A surface made mostly of β-strands poses a mixed chemical problem: hydrophobic side chains lie among charged ones, and exposed backbone groups need hydrogen-bond partners once water is pushed aside. The target here, large ribosomal subunit protein uL24 from the Terrabacteria group, offers such a site to a nanobody. All structures and outcomes below are computed predictions, untested by experiment.

Target: MKKKPVAVAPKMTIRTGDSVVVLSGKYKDRKTPRKVISVLRDKGKVIVEGVNVVKDMPKKTQGGADQGITEKTMPIDASNLMLVDSKGVPSRVRLVKGEDGKRTRVSVKSGETITVSEK

Starting nanobody: QVQLVESGGGLVQAGGSLRLSCAASGITSSFITIGWYRQAPGKERELVAGIDGNDGSKYYADSVKGRFTISRDNAKNTVYLQMNSLKPEDTAVYYCAAIGYNGPYILYWGQGTQVTVSS

Predicted complex (target, then binder):
């Protein structure tokens, strides 16, 4: 095998605001849903609340004003995550063509539509 | 350096409205995401609303859907949270937060603005 497939796969169904569980790694916990705070579609990675986050204390600036808190974060590979439906059930999703070609995400396990505020 | 400055908090009676603003400075490249968090006394911080920096997709927590609206003015590098039909349980410190890339991914926080809703 000379080459892996192109990494830009259309399988990124995770969106900001979704609930996910972590399937593998240091933060593995299939029973604790976590919010998705950012999606890096071109890298196939996701930033998840409470995952790979290190808080930094702000330094004082000249003039003595406090700055806000910053945090370094490391995205996690989307393959290590699973979407959670509104009933708290983790499941893979399928894209279902709905009203006149619009696609919705449907939980394979529960059959429920997975909705967050999308635009 | 990057600064996020919130404004627009205050005291308001239940059923009232407030508009929060978050002005961003110090970054010339786009944020990956910008959002609003809130933290009530004794509670963990929660993501309230967010907007994706690339496609403008929006997220709202279930507790604020239909009452809060996030919007963005790219020319002013400012994000707004319009908060209508406020309830006492919306009382919290509201923080603007943004994710940017500067080698590592950085989650930036503002200083926070207090919102108090009296019954």

Numbering runs sequentially along each chain, rather than by an antibody scheme. Every replacement is in the nanobody, and each variant is built on and compared with the best design so far.

## Variant 1

Ile99→Thr + Tyr105→Arg alters CDR3. Ile99 packs against target Ile37 and Ile47, while Tyr105 covers target Leu40, Ile47, Thr73 and Pro75. The variant ranks worse, with no reliable binding arrangement. Polar side chains probably suit this greasy patch poorly.

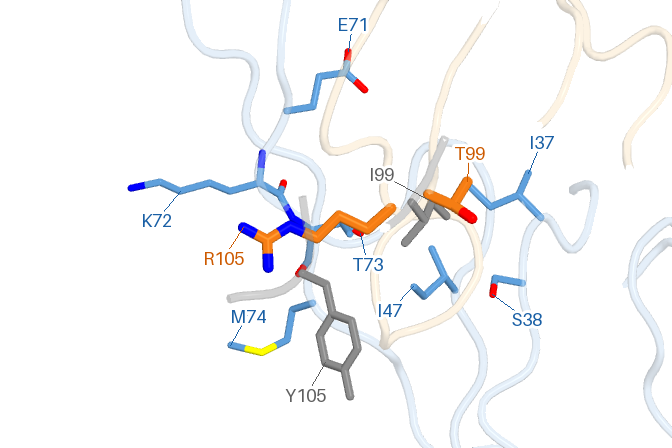
Ile99→Thr + Tyr105→Arg overlaid on the earlier pose near target Ile37, Ile47 and Thr73, with old side chains gray, new ones orange and target residues blue. Only one of the repeated predictions is pictured each time, with dashes for its possible hydrogen bonds; the text counts only contacts that most of the models share.

## Variant 2

In Asp52→Ala + Leu107→Asn, CDR2's Asp52 only grazes target Thr16, whereas CDR3's Leu107 packs against target Glu71 and pairs with its backbone. The pair is predicted to weaken binding. No clear pose emerges; losing leucine's nonpolar surface may contribute.

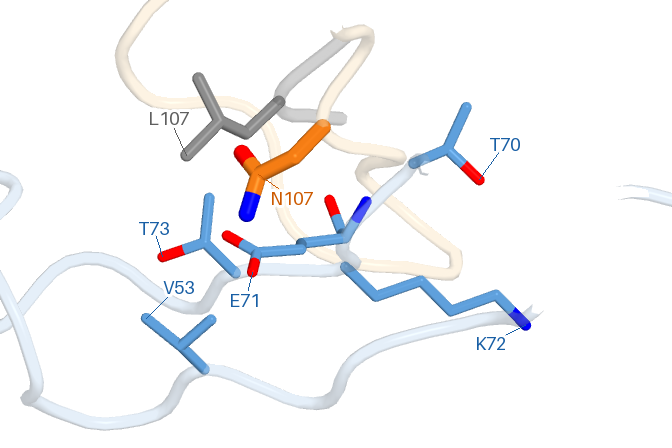
Leu107→Asn overlaid on the earlier pose near target Glu71 and Thr73.

## Variant 3

Ile99→Leu + Leu107→Tyr changes the residues facing target Ile37 and Ile47, and target Glu71, respectively. This variant ranks better and becomes the best design so far.

Leu99 packs against target Ile47. Tyr107 keeps the backbone bond to Glu71 and rests on Thr73. In the nanobody framework, Asp62 gains a salt bridge to target Lys35, and Leu47 reaches target Lys35 and Glu49. The fit may be closer, but neither replacement can take sole credit.

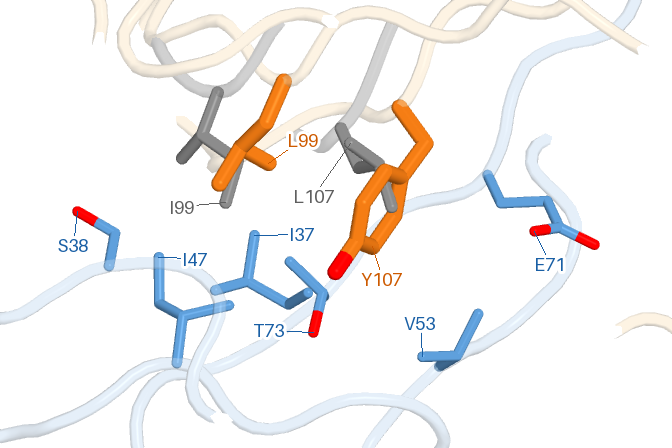
Ile99→Leu + Leu107→Tyr near target Ile47, Glu71 and Thr73.

## Variant 4

Leu99→Phe puts a ring where leucine meets target Ile47. Predicted binding is much worse, and the nanobody finds no dependable pose. The space seems too tight for an aromatic side chain.

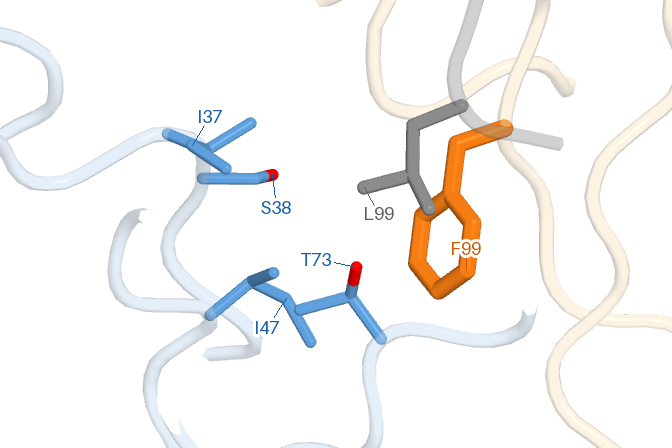
Leu99→Phe near target Ile37, Ile47 and Thr73.

## Variant 5

Asp52→Asn + Gly103→Asp removes a charge that brushes target Thr16 and adds one at a CDR3 glycine with no consistent contact. The variant ranks far worse, its placement uncertain. The contacts give no explanation, though the loop may need glycine's flexibility.

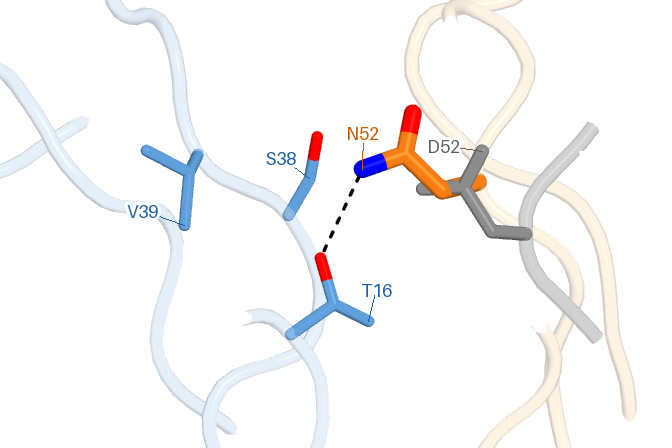
Asp52→Asn near target Thr16, Ser38 and Val39.

## Variant 6

Ile32→Glu + Lys58→Thr changes two peripheral residues: CDR1's Ile32 skims target Ser38, and CDR2's Lys58 skims Ser117 and Glu118. Together they are predicted to diminish binding sharply. No convincing complex forms, which such light contacts do not account for.

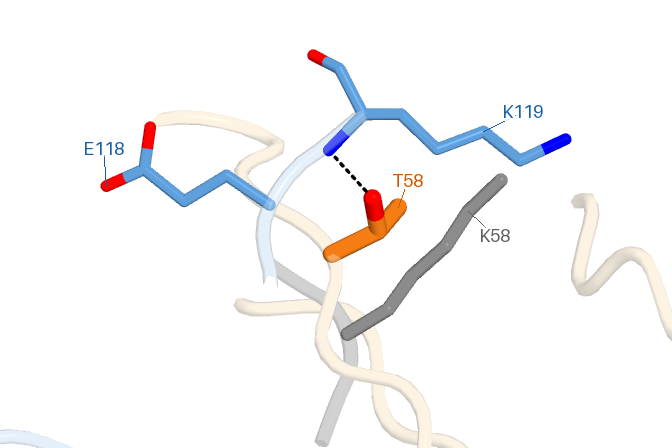
Lys58→Thr near target Glu118 and Lys119.

## Variant 7

Ser57→Gly removes a CDR2 side chain that hardly reaches target Glu118. It is predicted to boost binding and is carried forward.

Gly57 merely brushes target Thr16, but the whole pose shifts. Nanobody Thr33 now packs against target Ile37 and hydrogen-bonds to its backbone, and framework Tyr37 bonds to target Glu49, while a few other contacts lapse. Glycine's backbone freedom plausibly lets the loop settle differently.

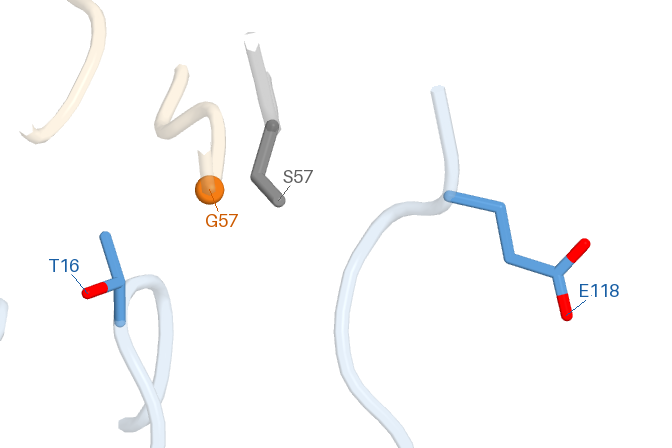
Ser57→Gly near target Thr16 and Glu118.

## Variant 8

Next is Lys58→Glu + Tyr59→Trp. Lys58 now hydrogen-bonds to the backbone of target Lys119, and Tyr59 lies against Thr16 and Ile37. The result ranks much worse.

Trp59 adds contact with target Gly17, but Glu58 loses the Lys119 bond, and nanobody bonds to target Ser38, Val39 and Glu49 also go. Extra packing apparently cannot repay those losses.

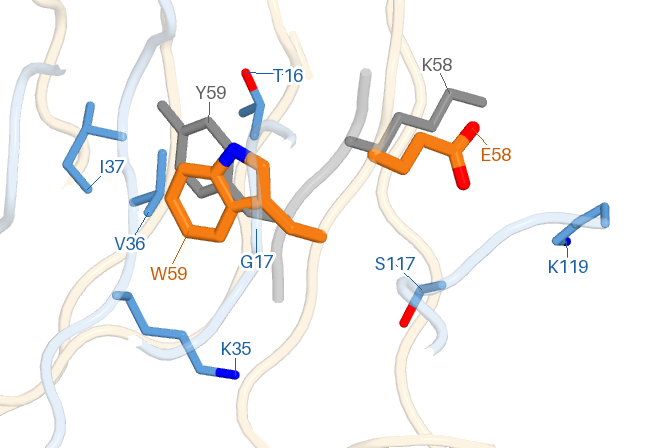
Lys58→Glu + Tyr59→Trp near target Thr16, Ile37 and Lys119.

## Variant 9

Asp55→Tyr enlarges a CDR2 residue sitting loosely by target Thr16 and Arg41. It is predicted to bind far worse. The ring only grazes Arg41, and the Thr33 and Tyr37 hydrogen bonds gained in variant 7 disappear. A small acid may suit this polar, basic edge better.

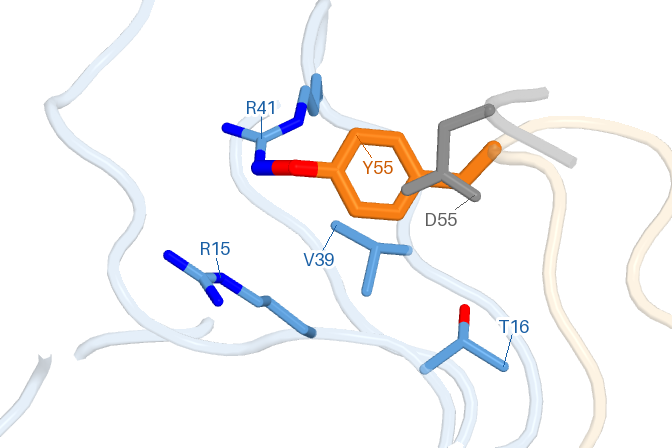
Asp55→Tyr near target Arg15, Thr16 and Arg41.

## Variant 10

Tyr59→Asn + Tyr105→His replaces the rings covering target Thr16 and Ile37, and Leu40 and Pro75, respectively. Predicted binding weakens greatly, leaving no settled pose. Smaller, more polar side chains probably cover these surfaces less well.

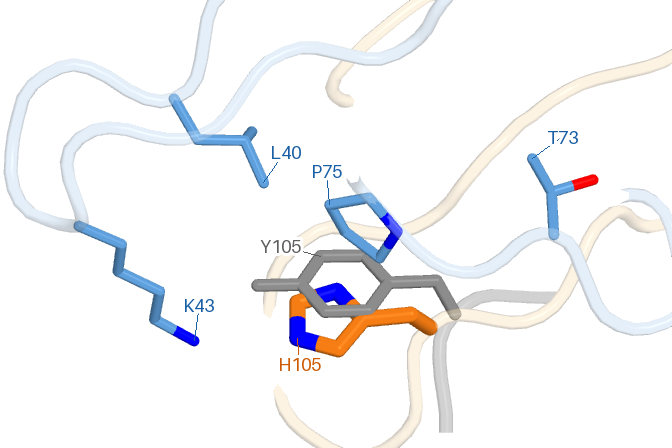
Tyr105→His near target Leu40, Thr73 and Pro75.

## Variant 11

With Lys58→Pro + Tyr107→Phe, the changes fall on the lysine bonded to target Lys119 and the tyrosine against Glu71 and Thr73. This one ranks far worse.

Phe107 retains the backbone pairing and touches target Ile37, but Pro58 makes no bond to Lys119, and nanobody bonds to target Ile37, Ser38 and Glu49 vanish. Proline may distort CDR2, although the missing hydroxyl could also matter.

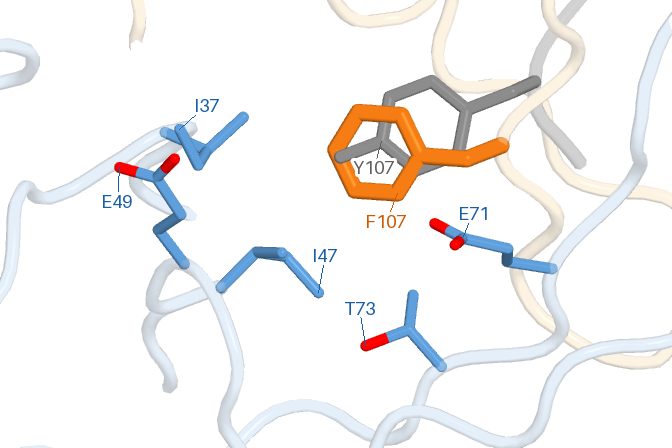
Tyr107→Phe near target Ile37, Glu71 and Thr73.

## Variant 12

Leu99→Arg + Ile106→Thr makes CDR3 more polar where Leu99 meets target Ile47 and Thr73, and Ile106 meets Lys72. The pair is predicted to weaken binding severely. No trustworthy pose remains; burying a long, charged arginine is a likely cost.

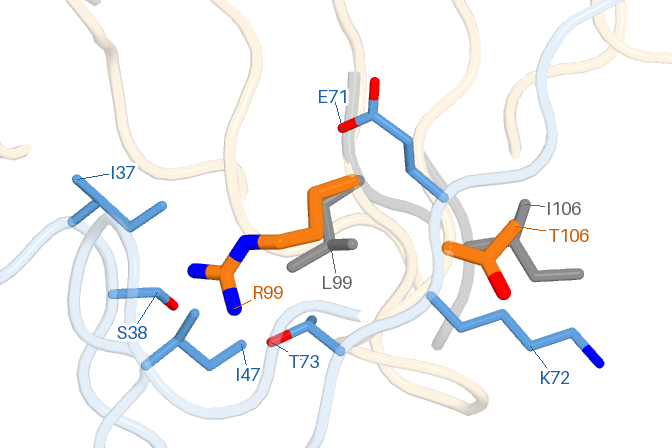
Leu99→Arg + Ile106→Thr overlaid on the earlier pose near target Ile47, Lys72 and Thr73.

## Variant 13

Leu99→Trp brings the largest side chain to the same contact with target Ile47 and Thr73. It ranks much worse and has no clear docking position, presumably through crowding.

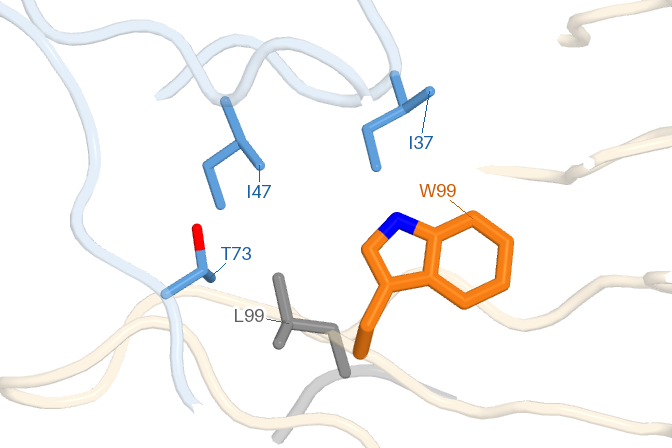
Leu99→Trp overlaid on the earlier pose near target Ile37, Ile47 and Thr73.

## Variant 14

Consider Asp52→Leu + Tyr105→Ile. In the shifted pose, Asp52 hydrogen-bonds to target Thr16, Ser38 and the Val39 backbone, while Tyr105 covers Leu40 and Pro75. The variant is predicted to bind far worse, without a defined pose. Leucine's side chain cannot make those bonds, and isoleucine lacks the ring's reach.

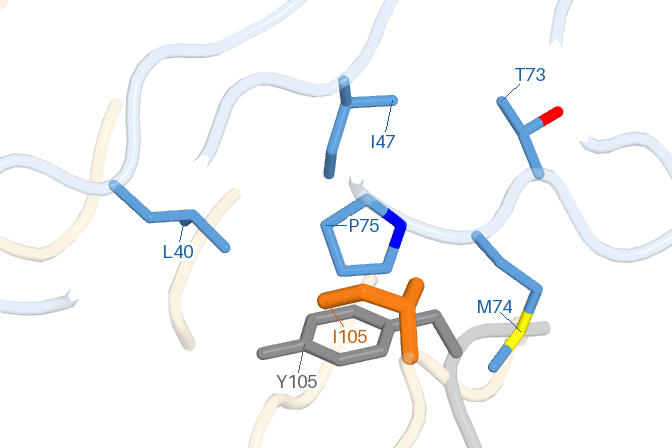
Tyr105→Ile near target Leu40, Thr73 and Pro75.

## Variant 15

Thr33→Asp + Asp52→Asn changes the CDR1 threonine that packs on and bonds to target Ile37, plus the aspartate bonded around Ser38. Its ranking is much worse, and its pose unresolved. A charge against the hydrophobic Ile37 is a plausible cause.

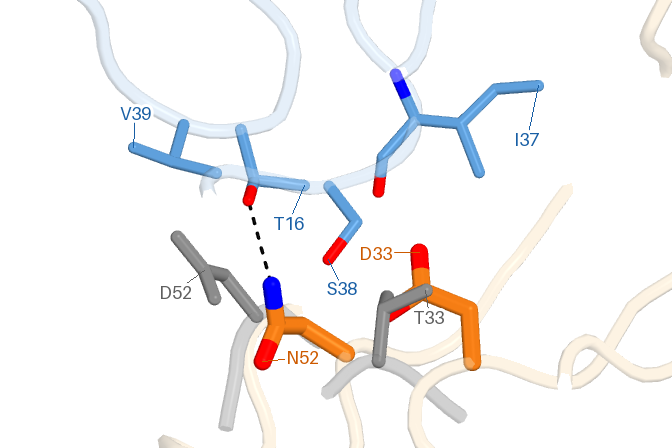
Thr33→Asp + Asp52→Asn near target Thr16, Ile37 and Ser38.

## Variant 16

Leu99→Val + Tyr105→His shrinks the residues against target Ile47 and Thr73, and Leu40 and Pro75. This is predicted to diminish binding greatly. With no firm pose to inspect, underfilling the patch is only an inference.

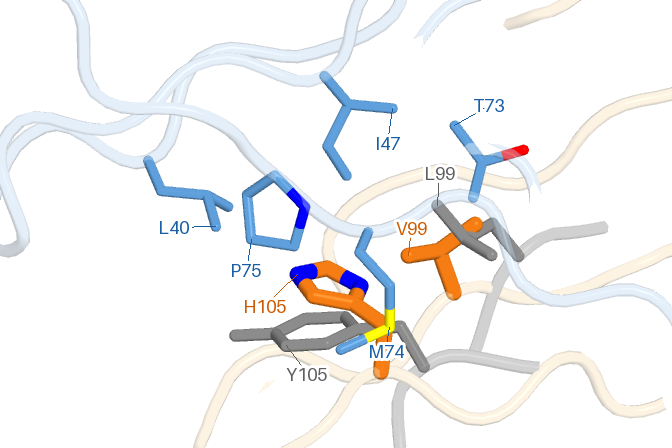
Leu99→Val + Tyr105→His near target Leu40, Ile47 and Pro75.

## Variant 17

Leu99→Phe returns, now with Gly57 present and leucine touching both target Ile47 and Thr73. Again it ranks far worse, with no credible complex. The shifted pose seems no more welcoming to a ring.

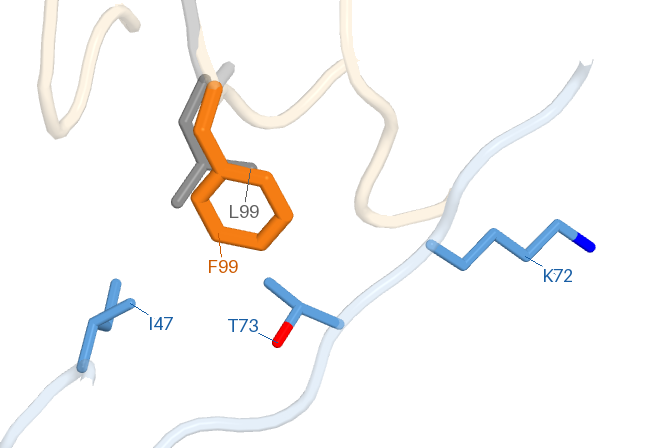
Leu99→Phe overlaid on the earlier pose near target Ile47 and Thr73.

## Variant 18

Ile32→Glu + Asp52→Asn combines replacements seen earlier with other partners. Ile32 currently packs against target Ile47, and Asp52 bonds to Thr16, Ser38 and Val39. The pair is predicted to strengthen binding and becomes the best design so far.

Glu32 and Asn52 both hydrogen-bond to target Ser38. Asn52 also bonds to the Ile37 backbone, as Thr33 lets go of it. Nanobody Asp55 gains a bond to target Thr16, and Tyr60 one to the Lys119 backbone.

Neutralizing position 52 may let a glutamate approach Ser38 without repulsion. Neither replacement is tried alone, but the lesson is that an earlier loss in a pair does not rule one out.

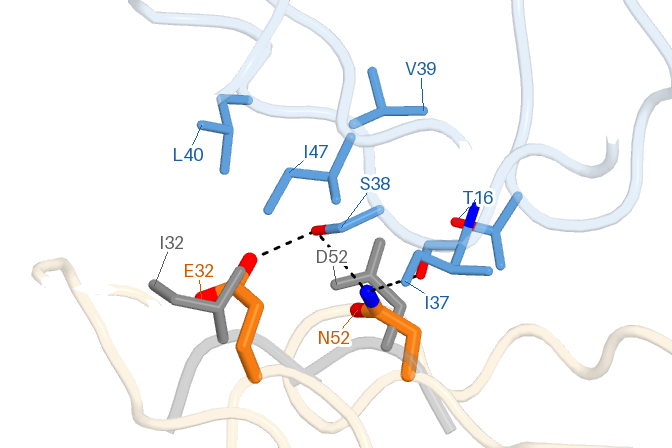
Ile32→Glu + Asp52→Asn near target Thr16, Ile37 and Ser38.

## Variant 19

Tyr59→Gly removes the ring lying on target Ile37. The variant is predicted to bind much worse and loses any definite pose, suggesting that this packing helps anchor CDR2.

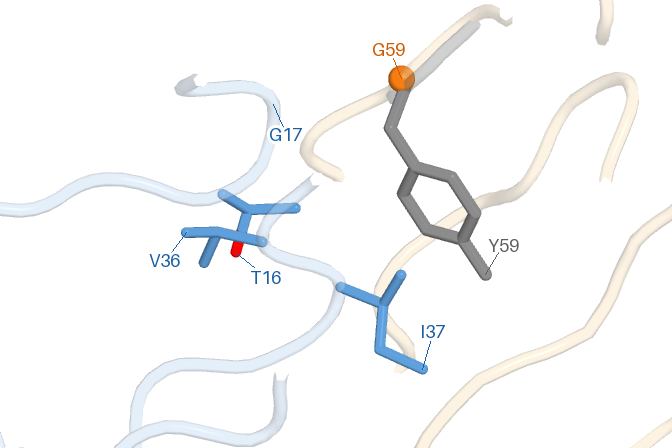
Tyr59→Gly overlaid on the earlier pose near target Thr16 and Ile37.

## What this target wants

The overall best is variant 18, carrying Ile32→Glu + Asp52→Asn + Ser57→Gly + Ile99→Leu + Leu107→Tyr. It ranks far better than the start, and its interface is predicted with confidence.

Final nanobody: QVQLVESGGGLVQAGGSLRLSCAASGITSSFETIGWYRQAPGKERELVAGINGNDGGKYYADSVKGRFTISRDNAKNTVYLQMNSLKPEDTAVYYCAALGYNGPYIYYWGQGTQVTVSS

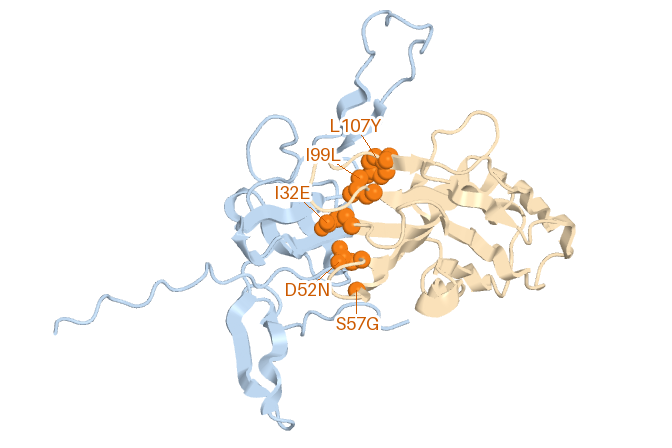
The final complex, with the target pale blue, the nanobody pale orange and side chains that differ from the start as orange spheres.

The predictions favor a nanobody whose CDR3 pairs its backbone with target Glu71 and Thr73 while covering the neighboring hydrophobic patch. That means a medium aliphatic side chain at 99, with leucine against target Ile47, and tyrosines at 105 and 107. Thr33 and the Tyr59 ring cover target Ile37.

Around this core, they favor hydrogen-bonding side chains: Glu32 together with Asn52 at target Ser38, and Asp55 at target Thr16, with a flexible glycine at 57. The framework contributes too, through Tyr37 at target Glu49, Arg45 and Trp109 at Glu71, Asp62 at Lys35, and Tyr60 at the target's tail.

The clearest things to avoid are aromatic bulk at nanobody position 99, tyrosine at 55 and stripping the ring from 59. On the weaker evidence of paired replacements, the predictions also disfavor polar residues at 99, a charge at 33, and replacing Lys58 or Tyr105.